The target was a response regulatory domain-containing protein from Chitinophaga.

Target sequence: MANTNKVVYVIDDDEIFHFIVKKMFGLQGWDVVVNSFLSAEDAIEDLGSFAELPCLIILDMNMQRMNGWDFIEAYRELKQRTQQDVPIIMCSSSMNIQDMEKVKRTPELMAYITKPLDRSKMKVIEEYL

Starting minibinder sequence: HRELTDEEIEQARKVFREEIKNKYGDKYSKIEEEFLIDVFVEIYKLEARKEGLDGSSFDEELGREVFEKYLGVIEMGDLIREALNN

Co-folded model of the target and the binder:
């Protein structure tokens, strides 16, 4: 039986969010490795390298140059070539109507949660581990 | 990129202890409160580095902004309490 650590990618240009996620996961006692990416570009490059795939991607919406929606576009192209199907949870500081409608039309997104993380949002994340 | 001095750390801890007490009173035990203070201090360090504060003393205004912005951190106190009760 495979007893390997689960890997979660966190893609967010805010170092503080990465610190908070790692602390929250640690307090939950989950056997999860968090791989932090400060840019969407670096995460796409890593996913394209055929290294070990994560079981979940937590994706920030607002980032410089390549934002969360740009990431999803790039990931769709990668999925077509590689047959990957990693679930994505989008995480954002605020929710506007345009983003909510876009989420509904985006099948790659399993959930949309807001910052700050709390216990209920950790339960959402847990469903995909 | 500089480490906080012992005096800066003590000032930071004092401010975060006050903010937690002002907002939550005696909700958290001493152990839980100290953990929360440690987390806020680390967030302050990261925020101060991002702001480019160079050799400055503890910036109380930034500290209070950190506390307000990252209030979600408070729920870590609840998770610690659950862990201690295992």
């Amino acid at each position: 039986m495979a007893n390997t650590n689960k890997v979660v990618y966190v893609i967010d240009d805010d170092e503080i969010f990465h610190f908070i996620v790692k602390k929250m996961f640690g307090l939950q006692g989950w056997d999860v490795v968090v791989n932090s990416f400060l840019s969407a570009e670096d995460a796409i490059e890593d996913l394209g390298s055929f290294a070990e795939l994560p079981c979940l991607i937590i994706l920030d919406m607002n980032m410089q140059r390549m934002n969360g929606w740009d990431f999803i576009e790039a990931y769709r192209e990668l999925k077509q070539r590689t047959q990957q199907d990693v679930p994505i949870i989008m995480c954002s500081s605020s929710m506007n109507i345009q983003d909510m409608e876009k989420v509904k039309r985006t099948p790659e997104l399993m959930a949309y949660i807001t910052k700050p993380l709390d216990r209920s949002k950790m339960k959402v994340i847990e469903e995909y581990l | 990129h500089r480490e906080l001095t012992d005096e800066e750390i003590e000032q930071a801890r004092k401010v975060f202890r006050e903010e937690i007490k002002n907002k939550y009173g005696d909700k958290y035990s001493k152990i839980e409160e100290e953990f929360l203070i440690d987390v806020f201090v680390e967030i302050y360090k990261l925020e101060a580095r991002k702001e480019g504060l160079d050799g400055s003393s503890f910036d109380e205004e930034l500290g209070r902004e950190v506390f307000e912005k990252y209030l979600g951190v408070i729920e870590m106190g609840d998770l610690i309490r659950e862990a201690l009760n295992n």

All structures and outcomes here were computed predictions, and none was confirmed by experiment.

Applied to the starting binder, E42W was predicted to be highly detrimental to binding. E42, in the binder's second helix, had rested against target F19, whereas the tryptophan variant could not be placed on the target with confidence. An aromatic ring can pair well with phenylalanine, but this one may have been too bulky. The starting sequence remained the working design.

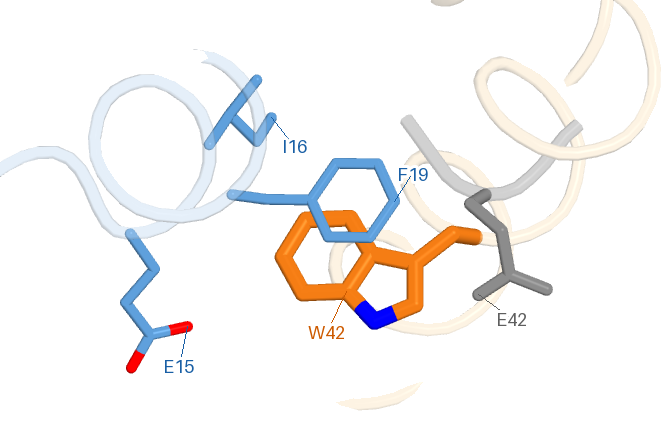
E42W near target E15, I16 and F19, with the old side chain in gray, the new one in orange and target residues in blue. Dashes in these pictures mark polar contacts in a single prediction; only those that persist from model to model count as bonds in the text.

Y70W, compared with the working design, was predicted to reduce affinity. Y70, in the binder's third helix, had lain against target I16 and I20, and the candidate had no reliable binding mode. The larger indole perhaps fitted those branched side chains poorly, and tyrosine stayed.

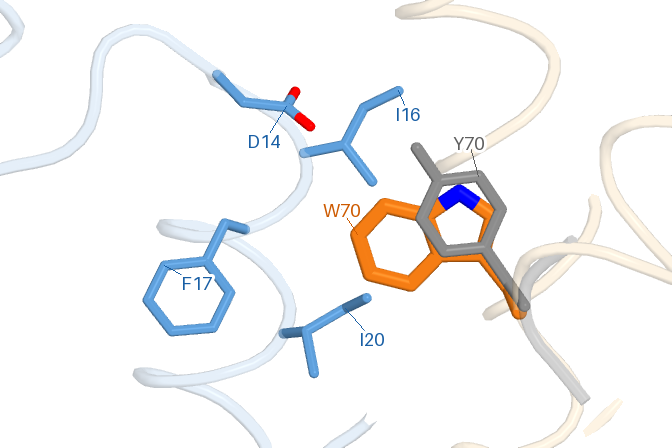
Y70W laid onto the earlier design's pose, with target D14, I16, F17 and I20.

According to the prediction, the E47Q variant bound better than the working design. This second-helix position touched target I16 before and after, while binder E75 lost its packing and backbone hydrogen bond with target R119. The contacts did not explain the gain, although a neutral amide may suit a spot near the target's hydrophobic I16 and acidic D14 and E15. E47Q was carried forward.

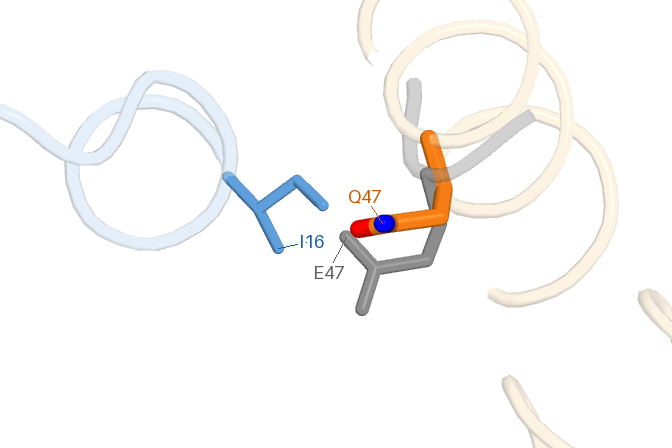
E47Q beside target I16.

Q47E/M76F was predicted to be very harmful to binding and was dropped. Binder Q47 had contacted target I16, and M76, in the third helix, had nestled among target I20, K23, M24 and L27. No dependable complex emerged. Because the candidate amounted to the starting sequence plus M76F, the rigid ring probably fitted badly where flexible methionine had sat.

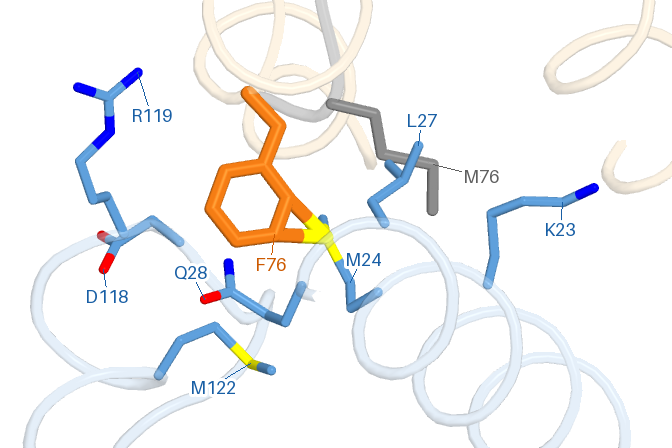
M76F with surrounding target residues, including K23, M24 and L27.

Relative to the working design, G72S/A83Q was predicted to enhance affinity. In the binder's third helix, G72 had only grazed target P116 and L117, whereas S72 packed against target P116 and D118 and hydrogen-bonded to the L117 backbone. Binder A83 had lacked a steady partner, but Q83 reached target L27 and bonded to its backbone. Binder E75 also regained its contacts with target R119. Either new polar side chain could have helped anchor the helix, and both were kept.

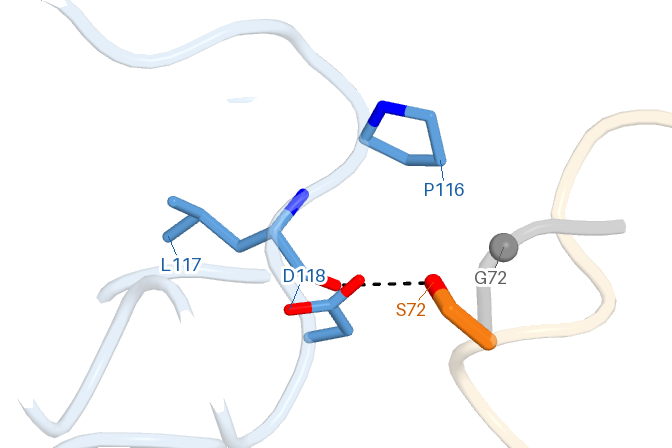
G72S next to target P116, L117 and D118.

The S72G/M76L variant was predicted to bind far worse and was set aside. Without its serine hydroxyl, binder position 72 lost the hydrogen bond to target L117, although L76 still met target K23, M24 and L27. Binder E75 also let go of target R119, and binder L79 of target M24. The third helix may have seated less well, through either substitution or both.

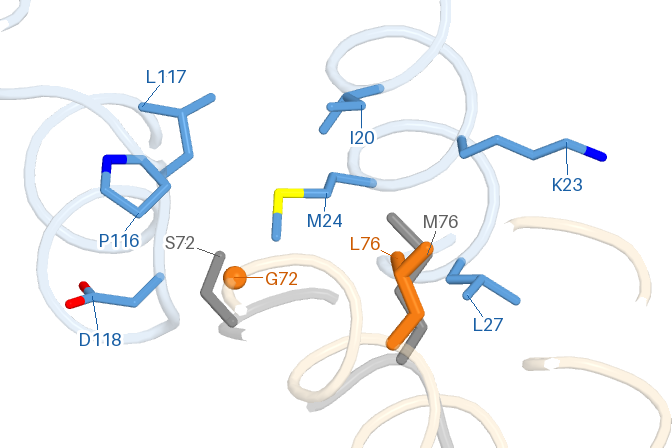
M76L and S72G with target I20, K23, M24, L27 and P116 through D118.

Introducing E42K/L79G/E82Y was predicted to be severely detrimental, and it was not retained. Binder E42 had touched target F19. In the third helix, L79 had covered target M24, L27 and R119, and E82 had formed a salt bridge with that arginine. The candidate's placement was uncertain, plausibly because it reversed a charge, removed a hydrophobic side chain and gave up an ion pair all at once.

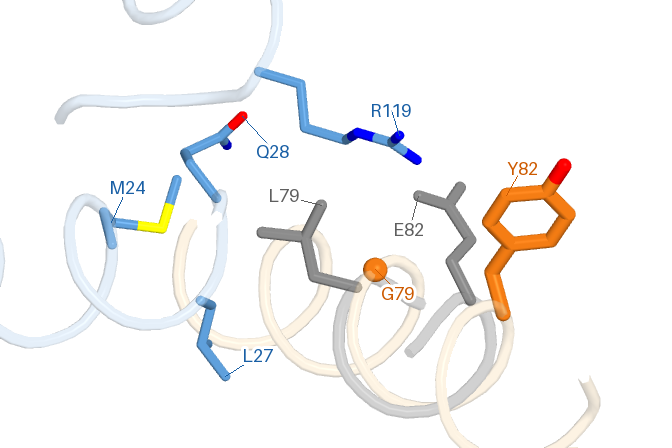
E82Y and L79G laid onto the earlier design's pose, with target M24, L27, Q28 and R119.

H1Y/K50H/I80L, compared with the working design, was predicted to raise affinity. Binder position 1, in a loop, had no steady target contact in either form. In the second helix, K50H traded a salt bridge with target D14 for packing against target I16, while third-helix I80L kept contact with target L27. Binder M76 gained target I20, and binder Q83 lost its hold on target L27. Better coverage of hydrophobic surface may have outweighed the lost polar bonds. All three substitutions entered the working design, with none separately credited.

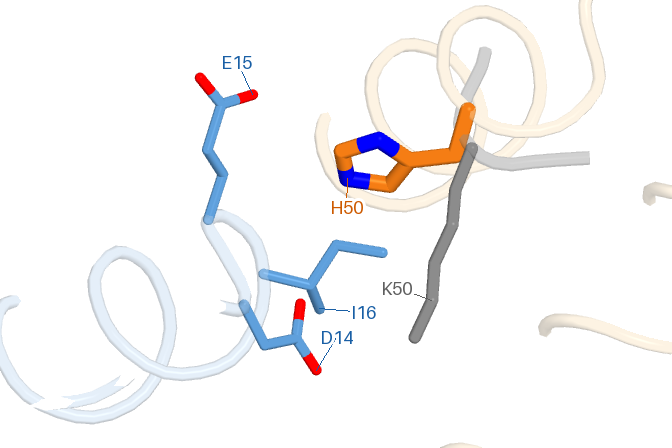
K50H near target D14, E15 and I16.

As modelled, the I43M/Q83M variant bound much worse, and it was discarded. I43, in the binder's second helix, had engaged target I16, F19 and I20, while binder Q83 only brushed target G26 and L27. The candidate had no trustworthy pose. Losing the closely packed isoleucine seemed the likelier cause, though it was not tested alone.

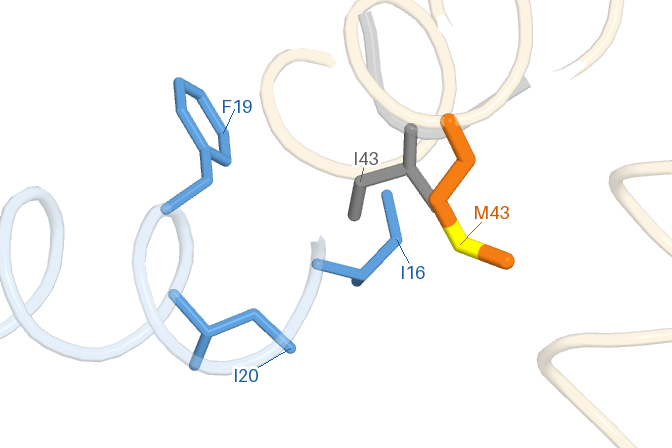
I43M among target I16, F19 and I20.

S72G/Q83K was predicted to be detrimental to binding and was not kept. Binder S72 had leaned on target P116, which glycine scarcely reached, and K83 stayed as marginal to target G26 and L27 as glutamine had been. Binder E75 gained a salt bridge with target R119 and moved away from target D118, apparently without compensating. Both candidates that restored G72 thus fell behind, suggesting that serine mattered.

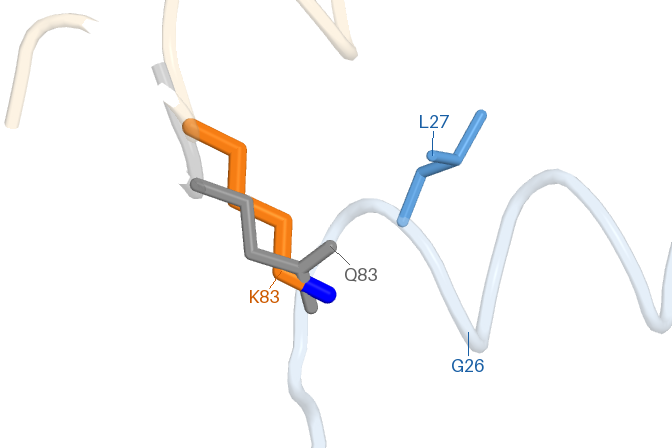
Q83K beside target G26 and L27.

Against the working design, F35H/M76D/L79E was predicted to reduce affinity sharply, and it was rejected. F35, in the binder's second helix, had joined binder M76 and L79 around target L27, with the latter two also covering target M24. No convincing complex was found. Burying polar and charged groups against such nonpolar side chains probably cost too much in lost hydration.

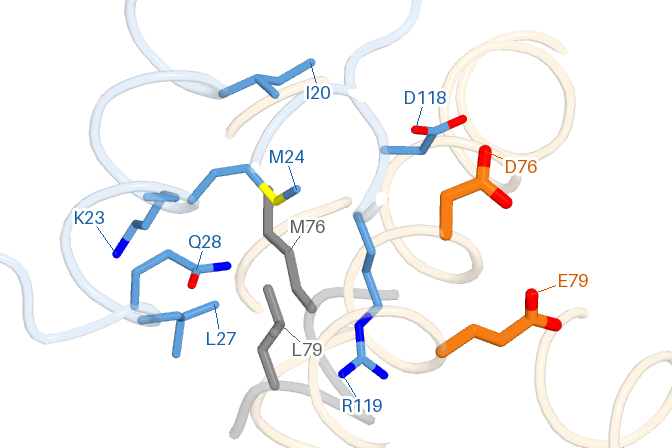
M76D and L79E laid onto the earlier design's pose, with target residues including M24, L27 and R119.

According to the prediction, the R49K/E75D variant bound about as well as the working design, which stayed in place. In the binder's second helix, K49 preserved the salt bridge with target E15. In the third, D75 kept the hydrogen bond to the target R119 backbone and remained near the like charge of target D118, though no longer packed against it. Binder L79 lost target M24. Conserving both charges may explain the tolerance.

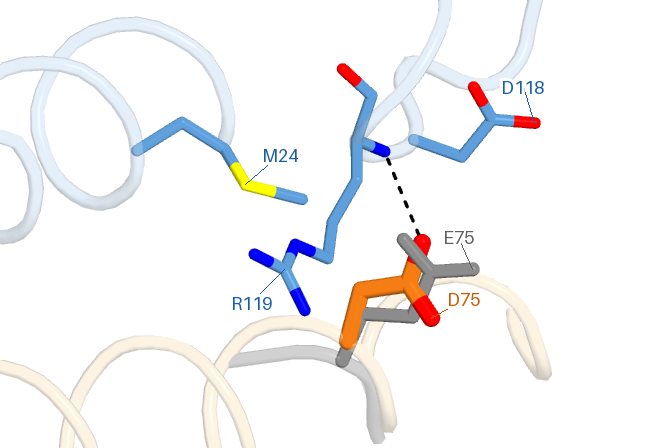
E75D with target M24, D118 and R119.

Applied to the working design, Q47M/Y70I was predicted to be strongly detrimental and went no further. Both original binder residues had contacted target I16, and Y70 also target I20, but the candidate could not be positioned reliably. Together with Y70W, this hinted that position 70 needed tyrosine's shape or hydroxyl, although Q47M may have contributed.

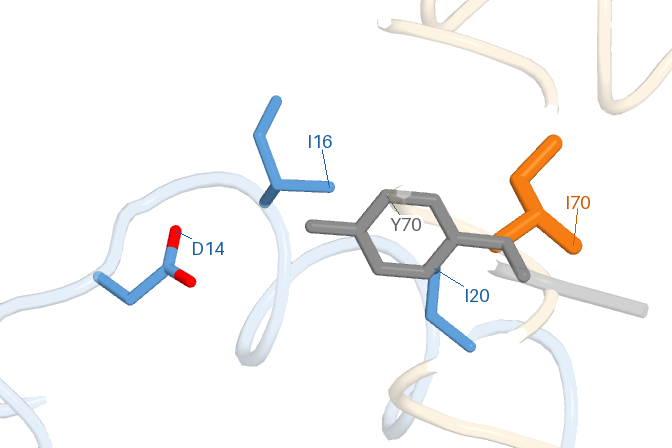
Y70I near target D14, I16 and I20.

F35L was predicted to lower affinity greatly, so phenylalanine stayed. Leucine still touched target L27, but binder V73 lost target I20, and binder E75 shifted away from target D118 and lost its hydrogen bond to the target R119 backbone. The larger ring in the second helix may therefore have helped position the third, a role its direct contact alone would not reveal.

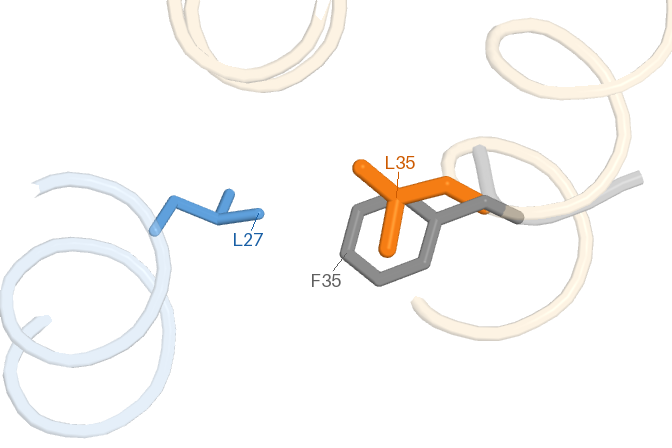
F35L beside target L27.

In the prediction, the H50L/V73I/E75R variant bound far worse, and it was dropped. Binder position 50 moved from target I16 to E15, and third-helix position 73 kept target I20. Binder R75 packed against target D118 but lost R119, while binder I43 and L46 lost target I20 and E15, respectively. Reversing the charge at 75 may have exchanged repulsion from the target's aspartate for repulsion from its arginine, though the other substitutions could share the blame.

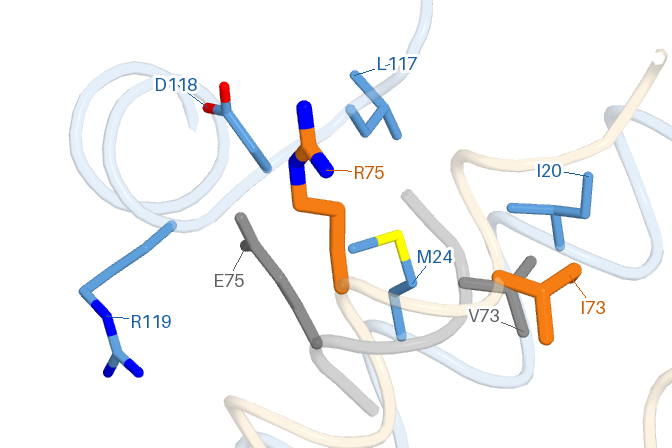
E75R and V73I with target I20, M24, L117, D118 and R119.

L36I/R49K/L80F was predicted to be unfavorable for binding and was not adopted. Binder position 36, in the second helix, had no steady target contact either way. This time K49 lost the salt bridge to target E15, while F80 stayed on target L27. Binder F35 and Q83 gained target K23 and L27, respectively, but binder L46 and V73 lost target E15 and I20. Since R49K had been tolerated alongside E75D, altered packing at 36 or 80 seemed plausible.

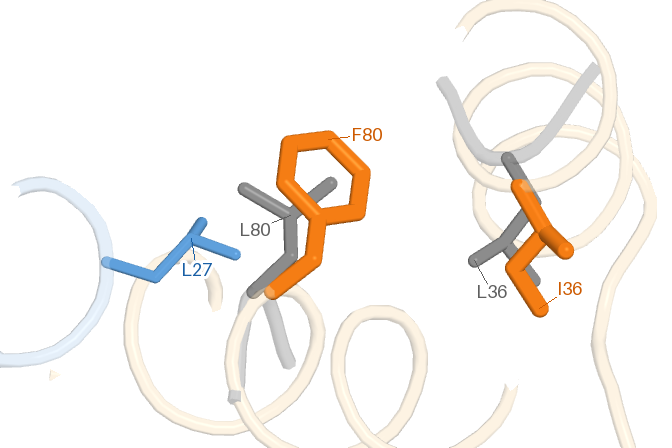
L80F and L36I with target L27.

F35L/M76E, compared with the working design, was predicted to weaken affinity markedly, and it was rejected. Both original binder residues had bordered target L27, with M76 also reaching target I20, K23 and M24, and the candidate had no well-defined pose. F35L had been costly alone, and a carboxylate in that mostly hydrophobic site probably added to the problem.

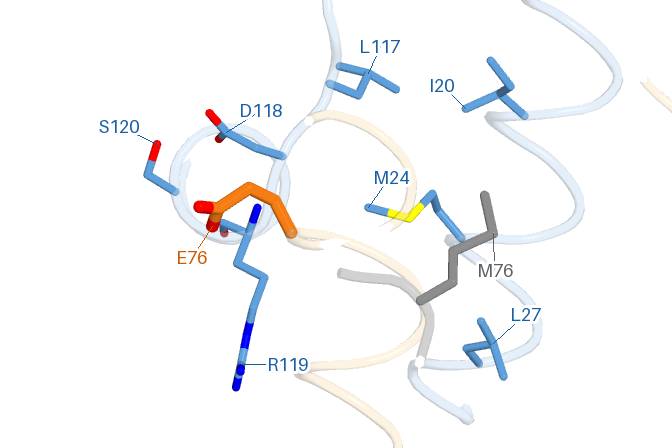
M76E laid onto the earlier design's pose, with target residues including I20, M24 and L27.

The F35L/Y70W variant was computed to bind far worse than the working design and was not kept. Binder F35 had met target L27, and Y70 target I16 and I20, but the new complex was too uncertain to interpret. Each substitution had been unfavorable alone, and neither appeared to rescue the other.

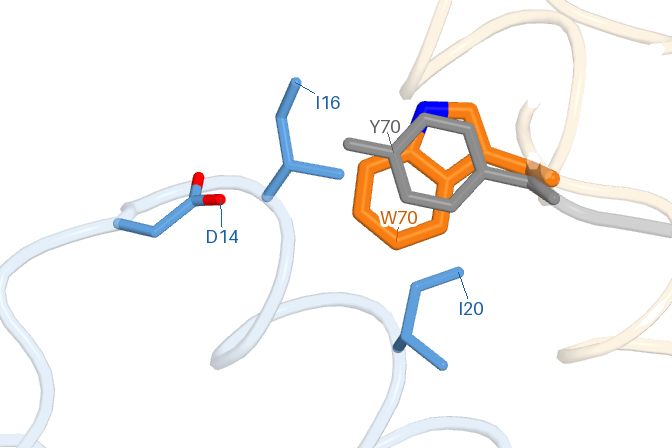
Y70W near target D14, I16 and I20.

The best design overall carried H1Y/E47Q/K50H/G72S/I80L/A83Q. It had a confidently modelled interface and was predicted to bind far better than the starting sequence.

Final sequence: YRELTDEEIEQARKVFREEIKNKYGDKYSKIEEEFLIDVFVEIYKLQARHEGLDGSSFDEELGREVFEKYLSVIEMGDLLREQLNN

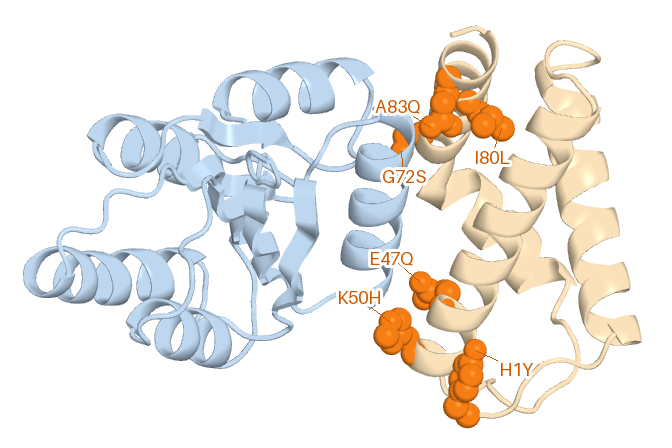
The whole final complex, with the target in pale blue, the binder in pale orange and side chains that differ from the start as orange spheres.

The predictions favored a binder whose second and third helices closely fitted the target's hydrophobic I16, F19, I20, M24 and L27. On the binder, the clearest preferences were for aromatic F35 and Y70, flexible M76, and glutamate over tryptophan at 42. Aliphatic V39, I43, L46, V73, L79 and L80 completed that surface, although none was varied alone.

Around this core, the predictions favored neutral glutamine over glutamate at binder position 47. On evidence from combined substitutions, they also favored H50 against target I16 and a small polar S72 against target P116. The best design kept a positive side chain at 49 for target E15 and acidic ones at 75 and 82 near target R119. The changes to avoid, by these predictions, were larger rings at closely packed positions, a smaller side chain at 35, glycine at 72 or 79, and charges at 76 or 79.